# Reading an Antibody Interface, Swap by Swap

Target, a cytoplasmic protein from Thermodesulfobacteriota (possibly one domain of it): MKKNRTAIFAFKGNPICFVHVLLNAIDLHEKKAEVKIILEGEATKLIAELRKSEHSLHVLYEKAKELNLIDAVCRACAMKMGVLEVAETEGFRIADDMKGHAGMAPYLAQGYEIITL

Starting binder, an antibody Fv with heavy chain (H:) and light chain (L:): VH: EVQLQESGPSLVKPSQTLSLTCSVTGDSVTSGLRSWIRKFPGNKLEYMGYISSDLKTGYHPSLKSRISITRDTSKNQHYLQLSSVTTEDTATYYCANLGRGYWGEGTLVTVSA VL: DIVLTQSPATLSVTPGDSVSLSCRASQSVDSDLHWYQQKSHESPRLLIKYASLRMSGIPSRFSGSGSGTDFTLSINSVETEDFGMYFCQQPEEVLTTFGGGTKLEIK

Modelled complex:
């Protein structure tokens, strides 16, 4: 079996969609696959929402952060959504390699398969 | 693996400027807020301040006239300067990315004549 | 400016005792309160985030509770490796603050 490397680009700000990003990333990680989550578009807003301890996804989100599964947050998207400062306070890498956005190319160059959710 | 390492003089004379370097490996210095924290004799912690990915700074009010935090992305380092030090600035100094829980090993700086 | 007040300043116990450490905030921080442990000559270690979320690898004898202004870190059946300093931190403001600390020491 070839080792799987997956980069999950999350674009949608809907928590129902994002719970599957978190669950799959954690599951892949527990099965010893390499997995990274990249937050783009409206999904960047979730940083501000899921940090709140009363949110139903809070515990799952904090687990993904503790496991270092969230690899980058798109600068331009986080700025547009008003969450850049929150993303920095949370310690995330802010990616802007594609004209201010987080590009897929660096992940492809490292052998990651790209999945968008 | 992410590693943060403080470096600089361990002894500084009163009225001088304390200058420390945080070297970051395994992570970008532009990830998160890059912070400085110090622990005094007597085990009290003080958050000194930060520099953000876009070079904004924020400083503890008691230090704002004497503190400067800067960054050099090409060296993947950030820096603390604290001017006009007194013996009350004797402490162990840490650099950190608090949001990810990354701390340096700490460096003891003694301010003494 | 949010002030965090920890009590007691020192807590002397025998291994096997159960203890509670208090952190009180000068204004409500909801559940935005973290607990750290720092042993001699080590960097601080994050134990609990958001008042009650225990970090991976932290023994189950550690637990946190509280919301608003009053927070408690509980250690059931203290072990010898638990002695050291304990700090609370409020991460809600960008200029974060730490409590004054509680020293847990052997009786």
């Amino acid at each position: 079996m070839k080792k799987n490397r997956t980069a999950i680009f999350a674009f949608k700000g809907n928590p129902i969609c994002f719970v599957h990003v978190l669950l799959n990333a954690i599951d892949l990680h527990e099965k010893k696959a390499e997995v990274k989550i990249i937050l783009e578009g409206e999904a960047t807003k979730l940083i501000a929402e899921l940090r709140k301890s009363e949110h139903s996804l809070h515990v799952l989100y904090e687990k993904a952060k503790e496991l270092n599964l969230i690899d980058a947050v798109c600068r331009a998207c986080a700025m547009k959504m008003g969450v850049l400062e929150v993303a920095e306070t949370e310690g995330f890498r802010i990616a802007d390699d594609m004209k201010g956005h987080a590009g897929m190319a660096p992940y492809l160059a490292q052998g990651y398969e790209i999945i968008t959710l | 693996e992410v590693q943060l390492q403080e470096s600089g003089p361990s002894l500084v004379k009163p009225s001088q400027t304390l200058s420390l370097t945080c070297s970051v490996t395994g992570d970008s210095v532009t990830s998160g807020l890059r912070s400085w924290i110090r622990k005094f004799p007597g085990n009290k912690l003080e958050y000194m301040g930060y520099i953000s990915s876009d070079l904004k700074t924020g400083y503890h009010p008691s230090l704002k006239s004497r503190i400067s935090i800067t960054r050099d992305t090409s060296k993947n380092q950030h820096y603390l300067q604290l001017s006009s030090v007194t013996t009350e600035d004797t402490a162990t100094y840490y650099c950190a990315n608090l949001g990810r829980g990354y701390w340096g090993e700490g460096t003891l700086v003694t301010v003494s004549a | 400016d949010i002030v965090l007040t920890q009590s007691p300043a020192t807590l002397s116990v025998t291994p096997g005792d159960s203890v509670s450490l208090s952190c009180r905030a000068s204004q409500s921080v909801d559940s935005d309160l973290h607990w750290y442990q720092q042993k001699s000559h080590e960097s601080p270690r994050l134990l609990i985030k958001y008042a009650s979320l225990r970090m991976s690898g932290i023994p189950s004898r550690f637990s946190g509770s509280g919301s608003g202004t009053d927070f408690t870190l509980s250690i059931n059946s203290v072990e010898t490796e638990d002695f050291g300093m304990y700090f609370c931190q409020q991460p809600e403001e960008v200029l974060t603050t730490f409590g004054g600390g509680t020293k847990l020491e052997i009786k």

The site was a helical surface edged by loops. It was rich in acid, with target Glu62, Glu66, Glu85, Glu88 and Glu90, but target Arg51, Lys65 and Arg75 added positive charge. The loop from target Gly91 to Ile94 offered backbone groups and some greasy surface. The heavy chain covered that loop and the nearby helix end; the light chain lay mostly along the helices.

All structures and binding outcomes here were computed from predicted interfaces; none has been measured. Numbering is sequential along each chain, not an antibody scheme. Each variant was compared with the parent sequence, meaning the best design up to that point.

## 1. H:L33V, L:S31Q and L:S56A

H:Leu33, in CDR-H1, packed on target Glu88 and Thr89 and shared a backbone-to-backbone hydrogen bond with Glu88. L:Ser31 (CDR-L1) only grazed target Ser53. L:Ser56 (CDR-L2) hydrogen-bonded to target Glu66 through both backbone and side chain.

It seems that these three swaps, placed together in the parent sequence, were strongly unfavorable to predicted binding, so it was kept unchanged. H:Val33 no longer packed on Thr89, and L:Ala56 kept only its backbone bond. L:Gln31 gained a hydrogen bond to Ser53. The smaller side chains may have cost contact, but the trial could not separate the three effects.

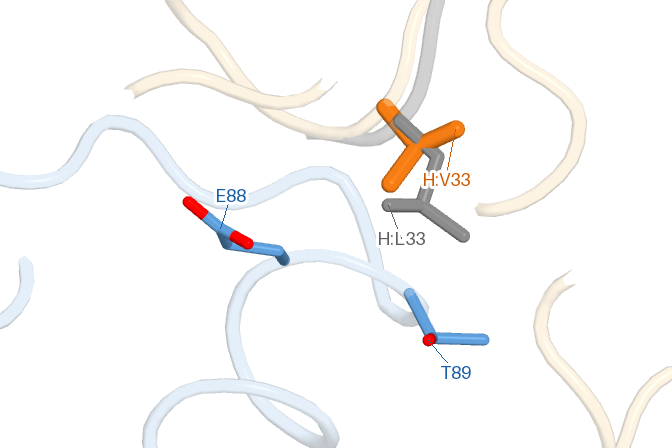
H:L33V near target Glu88 and Thr89, with the old side chain gray, the new one orange and the target's residues blue. Each close-up shows one of several predicted models, with close polar atoms joined by dashes; only those that persist from model to model count as bonds in the text.

## 2. H:R100E

H:Arg100, in CDR-H3, hydrogen-bonded to target Asn68 and packed on target Gly91. The swap replaced a positive side chain with a negative one.

The H:R100E mutation was predicted to compromise affinity for the target by a large margin, and the parent sequence stayed. The model gave no reliable placement for H:Glu100, so its contacts cannot be read. One plausible reason is charge: an added acid suits a glutamate-rich surface poorly.

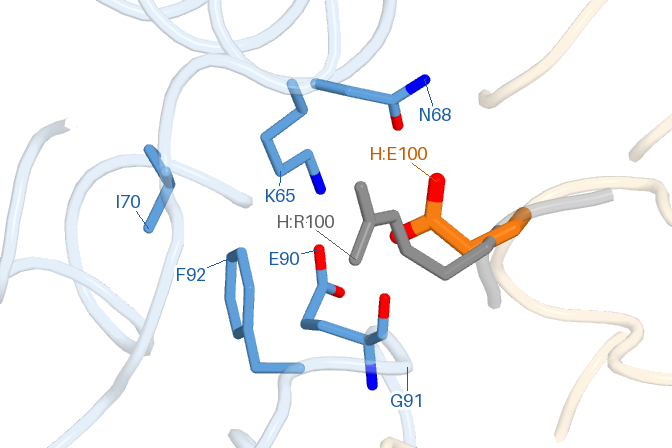
H:R100E, with the variant laid onto the earlier design's pose, near target Lys65, Asn68, Ile70, Glu90, Gly91 and Phe92.

## 3. H:S53V

H:Ser53, in CDR-H2, hydrogen-bonded to target Arg75 and Glu88 through its side chain. Its backbone also bonded to Glu88, and it packed on target Ile94.

Mutation: H:S53V. Predicted binding call: plainly weakened relative to the parent sequence, which was retained. H:Val53 kept the backbone bond and packed on Glu88 and Ile94, but the side-chain bonds were gone. Valine cannot form them, which probably explains the loss.

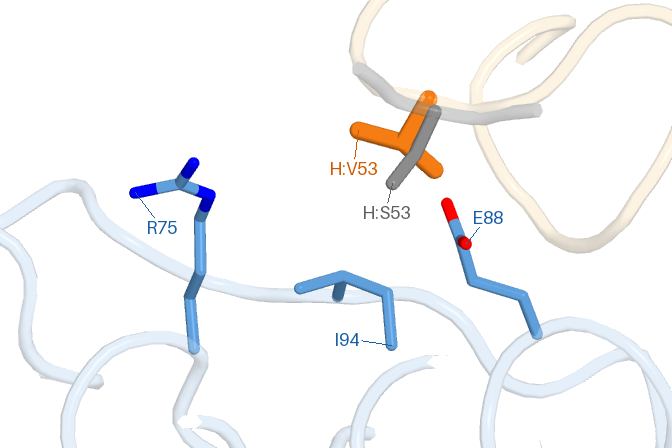
H:S53V near target Arg75, Glu88 and Ile94.

## 4. H:L33N

This variant returned to H:Leu33, with its packing on target Glu88 and Thr89 and its backbone bond to Glu88. Asparagine is polar where leucine is greasy.

It seems that H:L33N, placed in the parent sequence, was strongly unfavorable to predicted binding; it was not carried forward. H:Asn33 kept the backbone bond and the packing on Glu88 but lost Thr89. Elsewhere, L:Val94 stopped packing on target Glu85. The likely reason is lost hydrophobic contact, since the backbone bond survived.

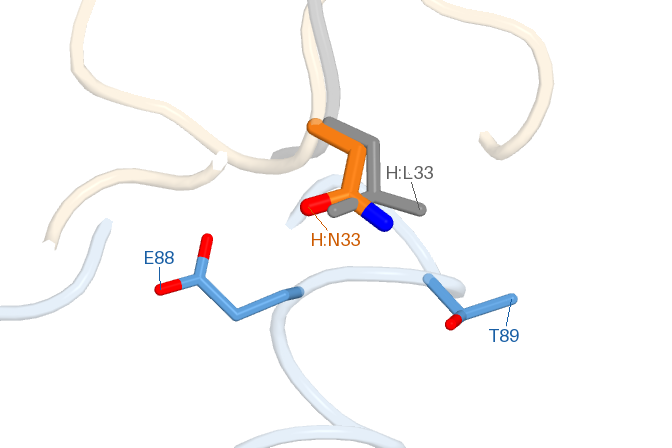
H:L33N near target Glu88 and Thr89.

## 5. H:D54S

H:Asp54, in CDR-H2, sat close to target Glu88, placing two negative charges near each other. Serine is smaller and uncharged.

The H:D54S mutation was predicted to boost affinity for the target, and it was carried forward into the parent sequence. H:Ser54 made only light contact with target Arg75 and Glu88. The gain therefore probably came from relieving repulsion, not from a new bond.

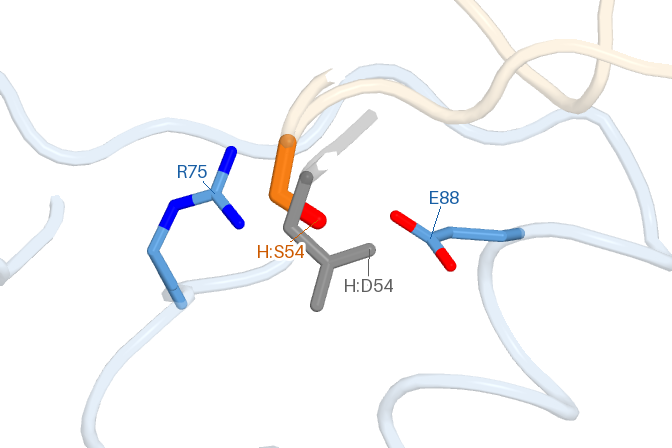
H:D54S near target Arg75 and Glu88.

## 6. H:T30R, L:M55R and L:P91R

Three arginines entered together. H:Thr30 (CDR-H1) had brushed target Phe92, L:Met55 (CDR-L2) target Glu66, and L:Pro91 (CDR-L3) target Arg51.

Mutations: H:T30R, L:M55R and L:P91R. Predicted binding call: improved relative to the parent sequence, and all three were carried forward. H:Arg30 formed a salt bridge with target Asp96, though it also sat near the like charge of target Arg75. The side chain of L:Arg91 hydrogen-bonded to the backbone of target Thr89, while L:Arg55 still made only slight contact with Glu66. Added positive charge plausibly suited this acidic surface, but no single arginine can claim the credit.

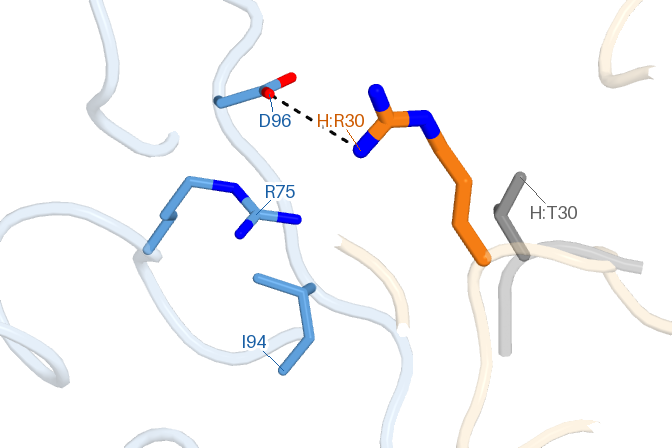
H:T30R near target Arg75, Ile94 and Asp96.

## 7. H:G32L, L:Y50D and L:S56A

H:Gly32, in CDR-H1, shared a backbone-to-backbone hydrogen bond with target Phe92. L:Tyr50, in CDR-L2, packed on target Arg51, His58 and Glu62 and hydrogen-bonded to target Glu90. L:Ser56 held Glu66 through backbone and side chain.

It seems that this trio, placed in the parent sequence, was strongly unfavorable to predicted binding, and it was set aside. H:Leu32 packed on target Phe92 and Arg93 but lost the backbone bond. L:Asp50 bonded to His58 yet sat near the like charge of Glu62. H:Leu33 also lost its backbone bond to Glu88, and H:Asn97 its bond to Gly91. Losing an aromatic ring and adding an acid may both have hurt, but the swaps were not isolated.

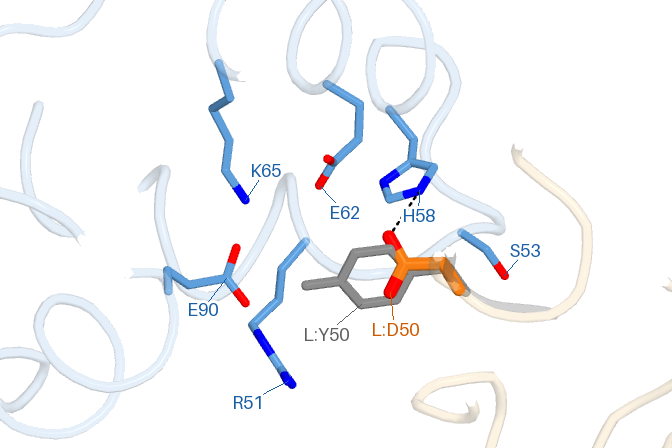
L:Y50D near target Arg51, Ser53, His58, Glu62, Lys65 and Glu90.

## 8. H:N97S

H:Asn97, in CDR-H3, used its side chain to hydrogen-bond to the backbone of target Gly91. Serine is also polar, but shorter.

The H:N97S mutation was predicted to compromise affinity for the target severely, so the parent sequence stood. H:Ser97 made no steady contact with the target. The backbone bonds of H:Gly32 to Phe92 and H:Leu33 to Glu88 disappeared too. Serine was probably too short to replace asparagine's reach.

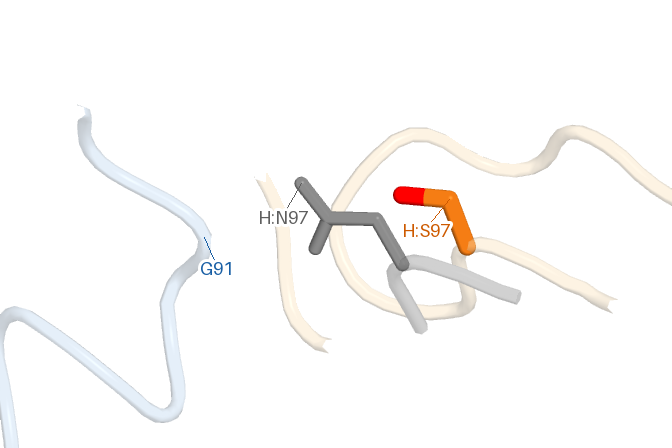
H:N97S near target Gly91.

## 9. H:S31Q

H:Ser31, in CDR-H1, packed on target Arg93. Glutamine offered a longer polar side chain.

Mutation: H:S31Q. Predicted binding call: plainly weakened relative to the parent sequence, which was kept. H:Gln31 packed on Arg93 and Ile94, and its side chain bonded to the backbone of Ile94. However, H:Gly32 and H:Leu33 lost their backbone bonds to the target, and H:Ser53 lost its backbone bond to Arg75. The larger side chain may have disturbed its neighbors, outweighing its own new contacts.

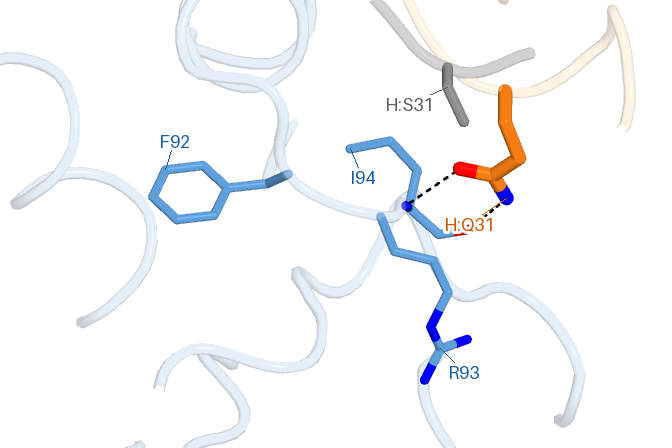
H:S31Q, with the old binder laid onto the new pose, near target Phe92, Arg93 and Ile94.

## 10. L:K49F

L:Lys49, a framework residue, formed salt bridges with target Glu62 and Glu66 and packed on Glu62.

It seems that L:K49F, placed in the parent sequence, was unfavorable to predicted binding, and it was not adopted. L:Phe49 still packed on Glu62, but could form no salt bridge. A new salt bridge between H:Lys56 and target Glu85 did not make up the difference. Loss of positive charge facing two acids is the likely reason.

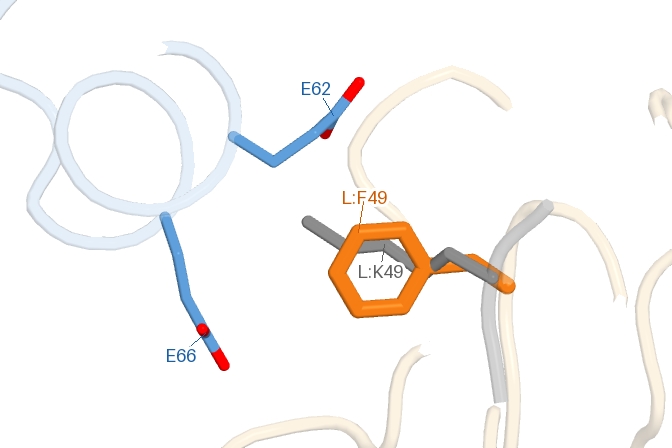
L:K49F near target Glu62 and Glu66.

## 11. L:S56N

L:Ser56 bonded to target Glu66 through backbone and side chain. This variant tested the position alone with another polar residue.

The L:S56N mutation was predicted to spare affinity for the target, and the parent sequence was left as it was. L:Asn56 kept the backbone bond but not the side-chain one. The side-chain bond therefore appeared to matter little.

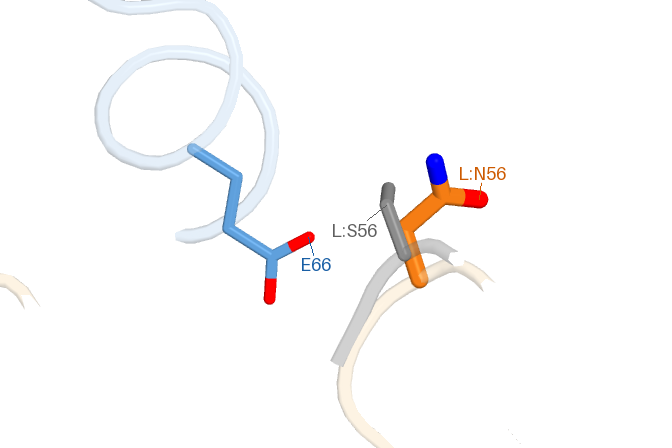
L:S56N near target Glu66.

## 12. H:S53T

H:Ser53 now bonded to both target Arg75 and Glu88 through backbone and side chain, and packed on Ile94. Threonine keeps the hydroxyl and adds a methyl group.

Mutation: H:S53T. Predicted binding call: essentially unchanged relative to the parent sequence, which kept its serine. H:Thr53 preserved every one of those bonds and also packed on Glu88. With the result for valine, this suggests that the hydroxyl matters here.

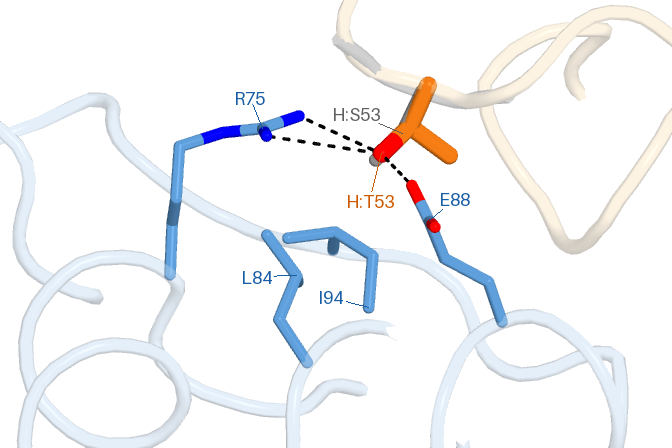
H:S53T near target Arg75, Leu84, Glu88 and Ile94.

## 13. L:S56F

The same L:Ser56, bonded to target Glu66, was now exchanged for a large aromatic residue.

It seems that L:S56F, placed in the parent sequence, was inconsequential for predicted binding, and it was not carried forward. L:Phe56 packed on target Lys63, Glu66 and Leu67 and kept its backbone bond to Glu66. L:Arg55 also packed on Glu66. The added contact brought no clear predicted gain, and the model does not show why.

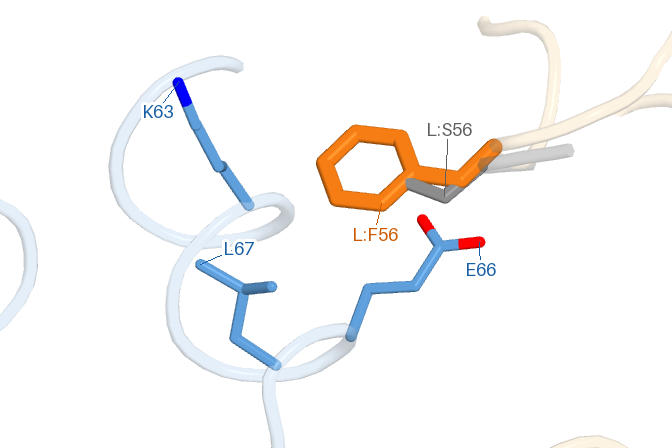
L:S56F near target Lys63, Glu66 and Leu67.

## 14. H:G99V, L:R55D and L:R91K

H:Gly99, in CDR-H3, lay lightly against target Lys65, Thr89, Glu90 and Gly91. L:Arg55 grazed Glu66, and L:Arg91 hydrogen-bonded to the backbone of Thr89.

The combined H:G99V, L:R55D and L:R91K mutations were predicted to compromise affinity for the target greatly, so the parent sequence remained. None of the new residues could be placed reliably. Bulk at H:99 or an acid at L:55 might be to blame, but the trial cannot say which.

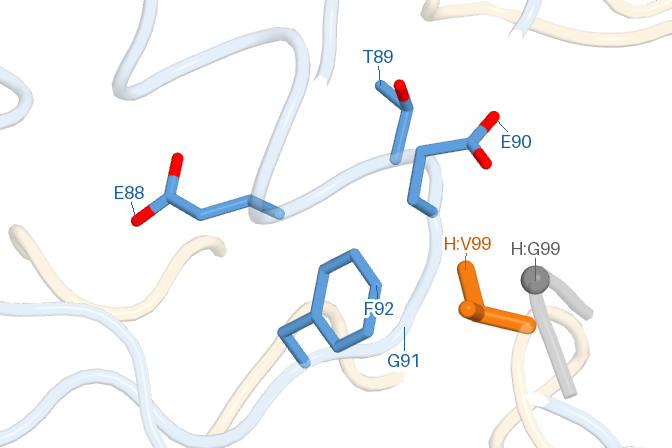
H:G99V, with the variant laid onto the earlier design's pose, near target Glu88, Thr89, Glu90, Gly91 and Phe92.

## 15. H:G101P

H:Gly101, in CDR-H3, made no steady contact with the target. It sat between H:Arg100 and H:Tyr102, which both hydrogen-bonded to target Asn68.

Mutation: H:G101P. Predicted binding call: improved relative to the parent sequence, and the swap was carried forward. H:Pro101 made no steady contact either, so contacts do not explain the gain. Proline is more rigid than glycine and may have steadied the loop, but that is a guess.

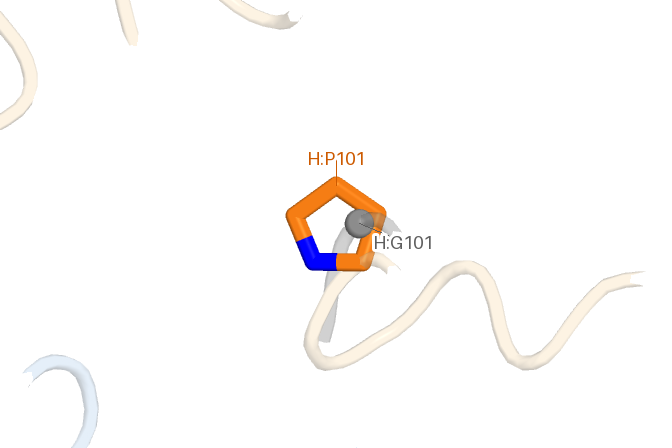
H:G101P, with no target residue close enough to be drawn.

## The final design

The best design overall combined H:D54S, H:T30R, L:M55R, L:P91R and H:G101P, and was predicted to bind far better than the start: VH: EVQLQESGPSLVKPSQTLSLTCSVTGDSVRSGLRSWIRKFPGNKLEYMGYISSSLKTGYHPSLKSRISITRDTSKNQHYLQLSSVTTEDTATYYCANLGRPYWGEGTLVTVSA VL: DIVLTQSPATLSVTPGDSVSLSCRASQSVDSDLHWYQQKSHESPRLLIKYASLRRSGIPSRFSGSGSGTDFTLSINSVETEDFGMYFCQQREEVLTTFGGGTKLEIK

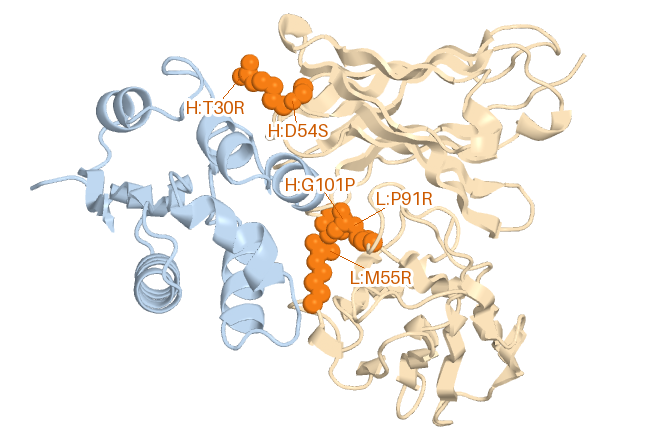
The whole final complex, with the target pale blue, the binder pale orange and the side chains that differ from the start as orange spheres.

## What this target wants from a binder

The predictions favor a heavy chain that grips the loop at target Gly91 to Ile94 and the helix end beside it. H:33 wants a greasy side chain: asparagine failed alone, and valine failed in company. H:53 wants a small residue with a hydroxyl, since serine and threonine were equivalent and valine was worse. H:97 wants asparagine over serine, to reach the backbone of Gly91. H:31 suits small serine better than glutamine, and glycine at H:32 and H:99 looks prudent, though both were changed only alongside other residues.

Charge is the second theme. The predictions favor positive side chains at H:100 and L:49, facing an acidic surface, and no acid at H:54. Arginines at H:30, L:55 and L:91 helped as a group, with individual shares unknown. L:Tyr50 made broad contacts worth keeping, but its replacement was never tested alone. L:56 is more forgiving: asparagine and phenylalanine changed little.

What to avoid, then, is new negative charge near the glutamates, and swaps that cost the heavy chain its polar contacts. H:G101P adds a caution: a residue can matter to a prediction without touching the target.